Designing a minibinder against a YpoC-like protein

The target was a YpoC-like domain-containing protein from Bacillaceae, and the binder was a helical miniprotein of 81 residues.

Target sequence: MDNDKIISDITEKWNARKEHLTSLFRNRDKSAVKVPMDEAIDAFLTFLFVMNGKRRPDKEIFQDDLIGLEYKPINLDERLSFILKKPNQYHSFVQLNELYLELLKLYAKMKIRKYKK

Starting binder sequence: SREVLISLIRQLYAYFQKYGTPEQAERAKKAFRRIVRSFERLDDEKKKEILMFLKGWLRGIKKQDNDGYLDDLEEMADEVE

Predicted structure:
Amino acid sequence: MDNDKIISDITEKWNARKEHLTSLFRNRDKSAVKVPMDEAIDAFLTFLFVMNGKRRPDKEIFQDDLIGLEYKPINLDERLSFILKKPNQYHSFVQLNELYLELLKLYAKMKIRKYKK
Amino acid sequence: SREVLISLIRQLYAYFQKYGTPEQAERAKKAFRRIVRSFERLDDEKKKEILMFLKGWLRGIKKQDNDGYLDDLEEMADEVE
């Protein structure tokens, strides 16, 4: 399935980005974190829409675009808004990692149900 | 609310007193005092932001880079003063 390949590629890239961002924050290089954080947020949104079987909007994501998604982290609108306000801060990176882990768990549950049908 | 703020701060500071370096504890103490002094005059959105930050920090305090959280805390204190 093409979506499983897309999600697998995003996951592999996230594991590499997570290690890189960890190093940048440890070295207090906050000026260098913006681009990798923006790329990781973009990839998270692709993951989110792809797993829900939805096309990602070409333009900026609004709250209305998120409301219709069946599979999403709890309080996603608030948590994502927080990250987008201050993508250079360490706690935004921590929150983004939590969001990725939650999506992976949801995706795994979806795959189990799909294989049992 | 101010009660929730003080409760979160006491728990975070107690962690640093027990497990942190003296430098970490001093950084935390200074920044917490600045935030407490400013808190009541802040709008509801900023109060919520601070509480959400502190709750998230406490939730992950054993697993995360606390120097990163301390850096964020000091930036937040700068913003609100």

The site on the target was mostly helical. It offered the aromatic and nonpolar side chains of F25, F82, Y90, H91 and V94, alongside basic residues such as R26, R28, K30, K85 and K86 and the acidic E78 and E98. All structures and outcomes here were computed, and none was verified by measurement. Each round made one swap in the running best, which at first was the starting binder.

Round 1 made L42A, at a binder loop leucine with no steady target contact. Predicted binding after the swap was reduced. The alanine made no steady contact either, but the pose shifted: binder W57 met target H91, while binder E45 lost its salt bridge to target K85. The leucine may have helped hold the binder's shape.

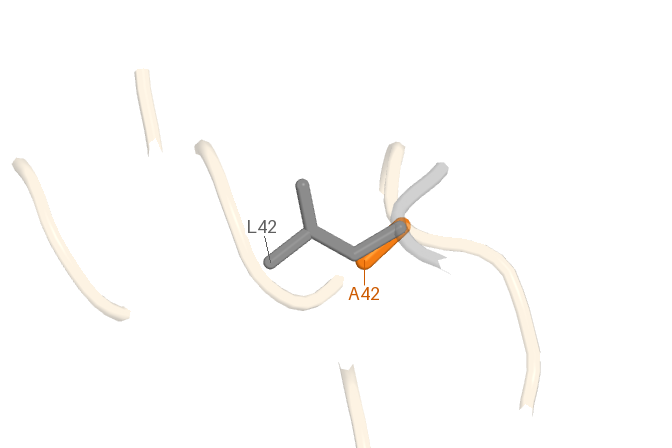
L42A, with the old binder laid onto the new pose, the old side chain gray and the new one orange; target residues, blue in close-ups, are too distant to appear. Throughout, dashed lines are the polar contacts of just the one model drawn; the description keeps to bonds found in a majority of the models.

Round 2 tried E79Q in the binder's fourth helix, where the glutamate formed a salt bridge with target K86. The variant's interface was predicted to bind worse. Glutamine still hydrogen-bonded to K86, which suggested that a neutral partner could not fully replace the negative charge.

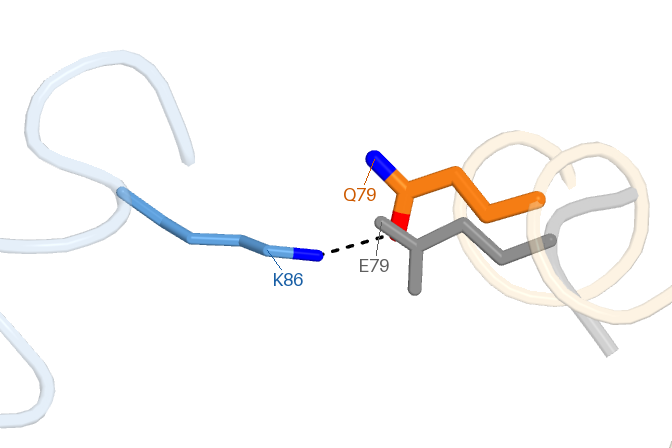
E79Q beside target K86.

Round 3 replaced the same partner of target K86 with leucine, E79L. All told, this variant was expected to bind far more weakly. Leucine only grazed K86, and binder E45 and E75 lost polar contacts with target K85 and Q89. Offering the lysine neither a charge nor a hydrogen bond probably made this costlier than glutamine.

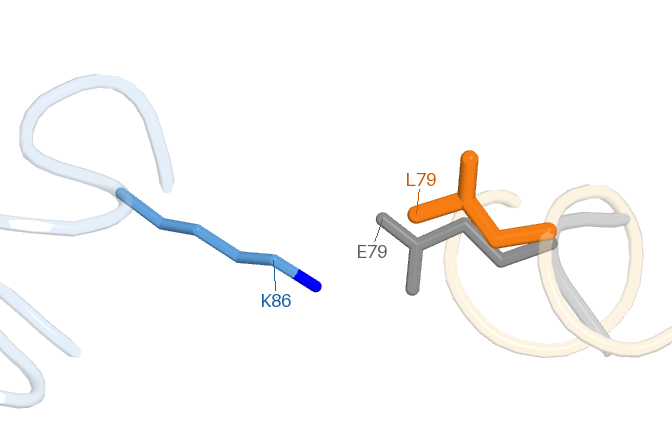
E79L beside target K86.

Round 4 made D72Y in the fourth helix. The aspartate formed a salt bridge with target K30, lay against Q89, Y90 and H91, and hydrogen-bonded to the backbone of the last two. Swapping in tyrosine left a far weaker binder in the prediction. The variant could not be placed reliably, so its contacts were unknown. A bulky ring likely could not stand in for a small carboxylate held so close to the target's backbone.

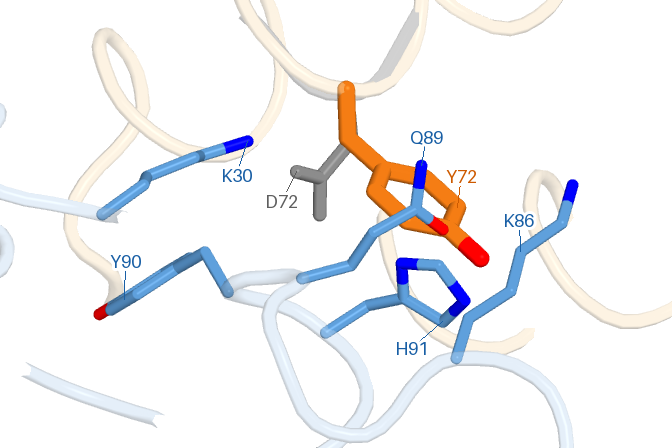
D72Y laid onto the earlier design's pose, with target K30, K86, Q89, Y90 and H91.

Round 5 tested Y69M, on the same helix, where the tyrosine rested against target Y90, H91 and V94. Computed affinity declined from the running best. Methionine kept Y90 and H91 but lost V94, perhaps because a slim, flexible chain covered this patch less well than a ring.

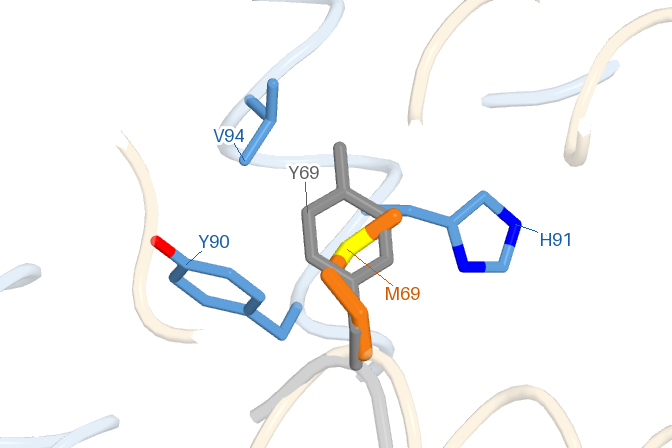
Y69M with target Y90, H91 and V94.

Round 6 looked at E49L in the third helix, where the glutamate touched target F82 and paired with K86. The prediction was reduced binding. Leucine kept the F82 contact but gave up the salt bridge. Several other contacts rearranged, so the lost charge was a likely cause, though perhaps not the only one.

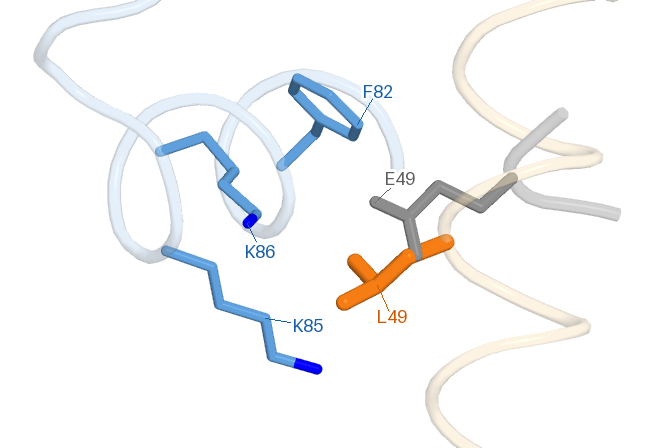
E49L with target F82, K85 and K86.

Round 7 made E75F in the fourth helix, replacing a salt bridge to target K30 and a hydrogen bond to Q89. Predicted binding afterward was greatly reduced. No dependable pose emerged to explain why, although phenylalanine could have supplied neither polar interaction.

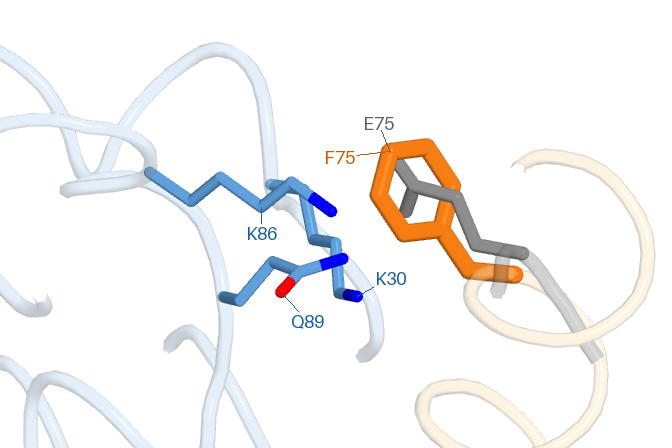
E75F laid onto the earlier design's pose, with target K30, K86 and Q89.

Round 8 tried Q64V in the loop before the fourth helix. The glutamine hydrogen-bonded to target Y90 and touched V94. This interface was predicted to bind better, and Q64V was carried forward. Valine nestled against both Y90 and V94, and binder Y69 gained a hydrogen bond to target H91. A compact nonpolar group apparently suited this patch better than a flexible amide.

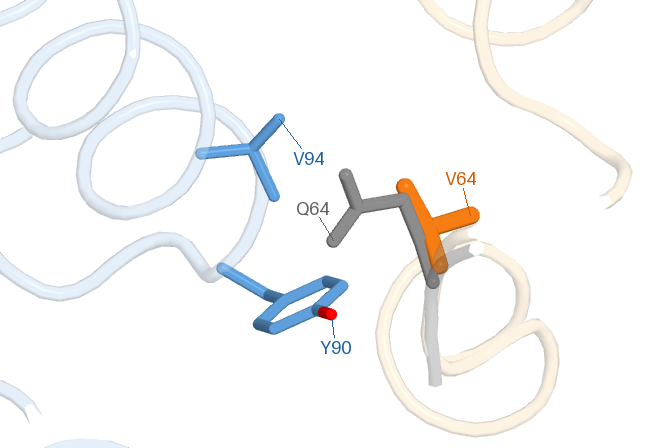
Q64V with target Y90 and V94.

Round 9 added G60I to the new running best, at a third-helix glycine with no lasting target contact. Overall, the variant was expected to bind about as strongly, and it was not kept. Isoleucine reached target V94, but that residue already had partners in binder V64 and Y69, so another may have added little.

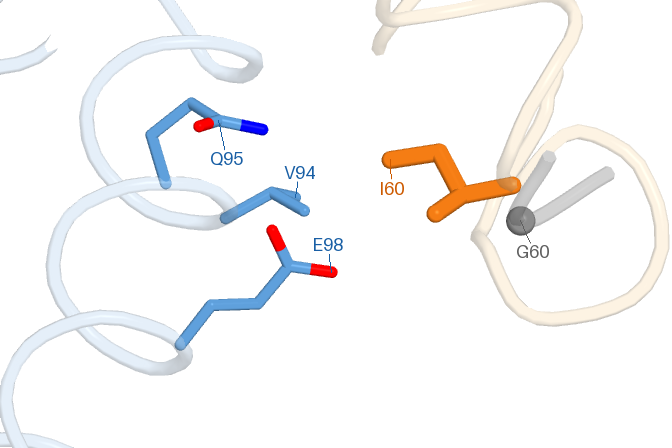
G60I with target V94, Q95 and E98.

Round 10 made K55R, at a third-helix lysine that did not steadily engage the target. Swapping in arginine left a roughly equal binder in the prediction, and the running best stood. Arginine found no partner either, as seemed reasonable for a swap that preserved charge outside the interface.

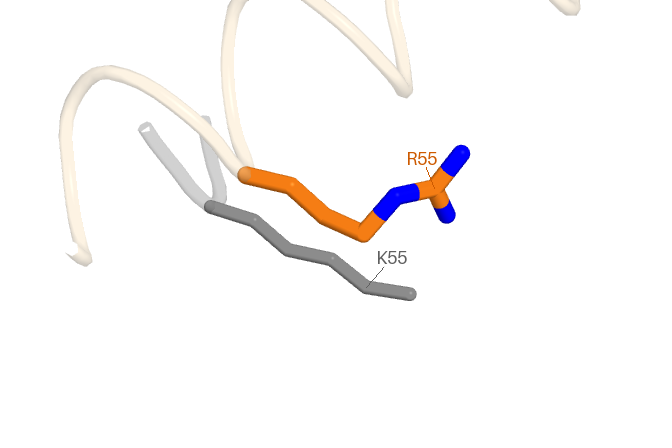
K55R, with no target residue near enough to draw.

Round 11 tested Y69L. By then the tyrosine hydrogen-bonded to target H91 as well as lying against Y90, H91 and V94. Computed affinity fell far below the running best. Leucine lost V94, as methionine had, and also the hydrogen bond, while binder K48 lost its salt bridge to target E78. Both replacements pointed to the value of tyrosine's reach, though they were made in different backgrounds.

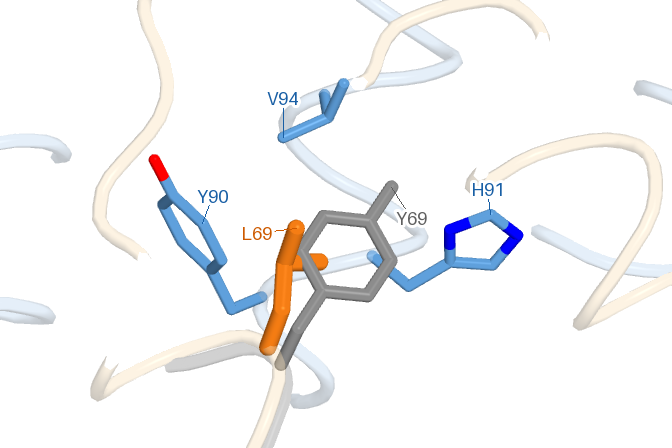
Y69L with target Y90, H91 and V94.

Round 12 looked at K62G, at a binder loop lysine without a steady target contact. The prediction was essentially no effect on binding, and the lysine stayed. Glycine was likewise unengaged, suggesting that this side chain contributed little.

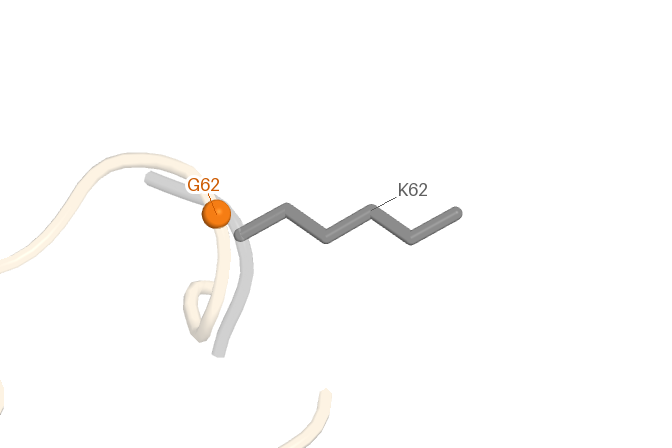
K62G, with no target residue near enough to draw.

Round 13 made E75W, where the glutamate now held only its salt bridge to target K30. Modelled binding after the swap was reduced. Tryptophan lay against target K30 and Q89, while binder V64 lost touch with target Y90. As with phenylalanine, an aromatic ring seemed a poor exchange for the charge, though the contacts did not explain the smaller penalty here.

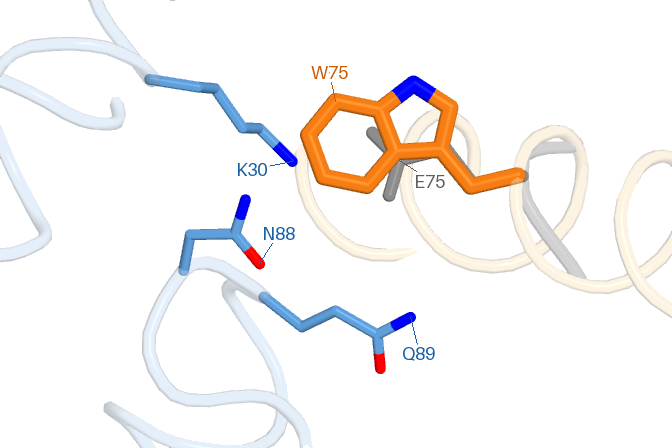
E75W with target K30, N88 and Q89.

Round 14 tried E79K, again at the glutamate paired with target K86. The resulting interface was predicted to bind far worse. The new lysine put a positive charge near K86, presumably turning attraction into repulsion. Together with glutamine and leucine, it argued for an acid at this position.

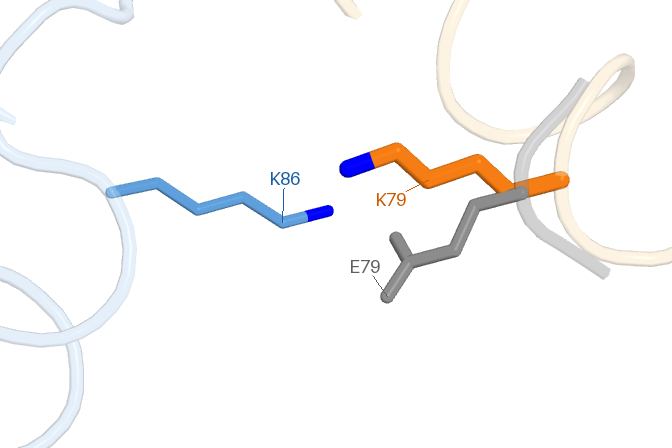
E79K beside target K86.

Round 15 made G68L in the fourth helix, where the glycine only brushed target Y90. All told, the variant was expected to bind more strongly, and G68L joined Q64V in the running best. Leucine settled against target F25, R26, R28 and Y90, and binder D65 gained a salt bridge to target R26. The side chain probably filled vacant space between the aromatic rings and the nonpolar stems of the arginines.

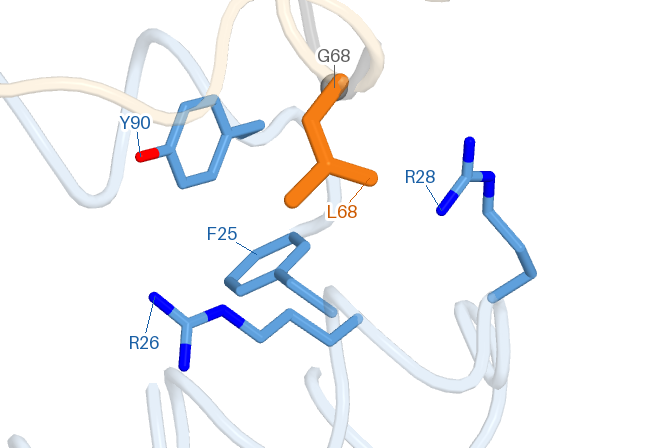
G68L with target F25, R26, R28 and Y90.

Round 16 tested M52S in the third helix, where methionine leaned on target E78 and F82. Swapping in serine left the binder about as good in the prediction, so methionine was retained. Serine touched and hydrogen-bonded to target E78, binder F53 took up contact with target F82, and binder R59 hydrogen-bonded to target Q95. These gains may have offset the lost methionine packing.

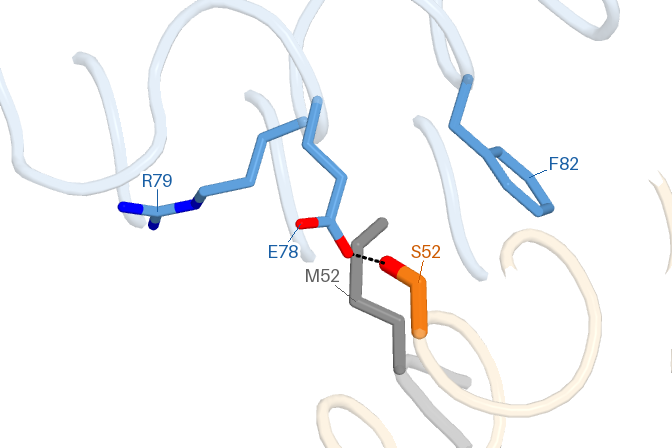
M52S with target E78, R79 and F82.

Round 17 made D65L in the binder loop. The aspartate paired with target R26, lay against Y90 and made a backbone hydrogen bond with it. Computed affinity dropped sharply from the running best. Leucine held no steady target contact, and its neighbors loosened too, with binder V64 losing target V94 and binder L68 losing target R26. The aspartate likely anchored this whole stretch.

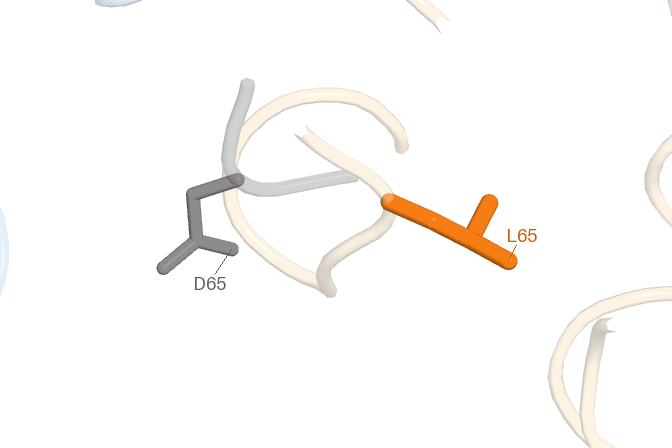
D65L, with the old binder laid onto the new pose and no target residue near enough to draw.

The best design overall carried Q64V and G68L. It was predicted to bind far better than the starting binder, and its interface was modelled with confidence.

Final binder sequence: SREVLISLIRQLYAYFQKYGTPEQAERAKKAFRRIVRSFERLDDEKKKEILMFLKGWLRGIKKVDNDLYLDDLEEMADEVE

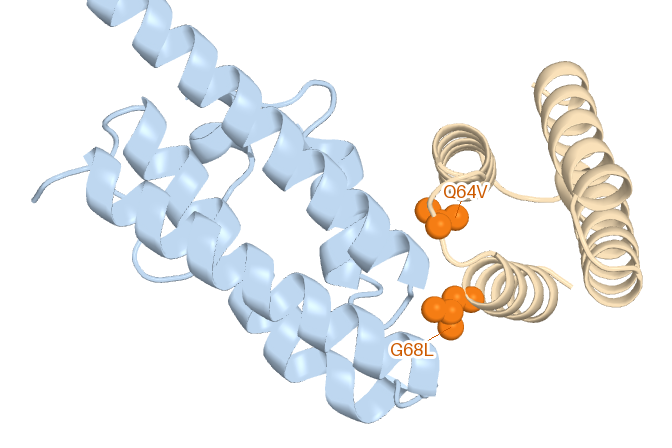
The final complex, with the target pale blue, the binder pale orange and the side chains changed by Q64V and G68L as orange spheres.

The predictions favored a binder that packed closely around target Y90 and met the nearby basic residues with acids. The fourth helix and the loop before it carried much of the interface. For packing, the preferred binder residues were a compact nonpolar valine at 64, a leucine at 68 reaching toward target F25, and a tyrosine at 69 against target Y90 and H91. For charge, they were D65 facing target R26, D72 and E75 facing target K30, and E79 and the third helix's E49 facing target K86. The salt bridges from binder D71 to target R28 and binder R59 to target E98 persisted but were never tested.

Binder positions 52, 55, 60 and 62 each tolerated the one swap tried, without predicted gain. The changes to avoid, by these predictions, were trading an interface acid for a neutral, aromatic or positive side chain, replacing binder Y69 with an aliphatic one, and trimming binder L42, which seemed to matter even without a steady target contact.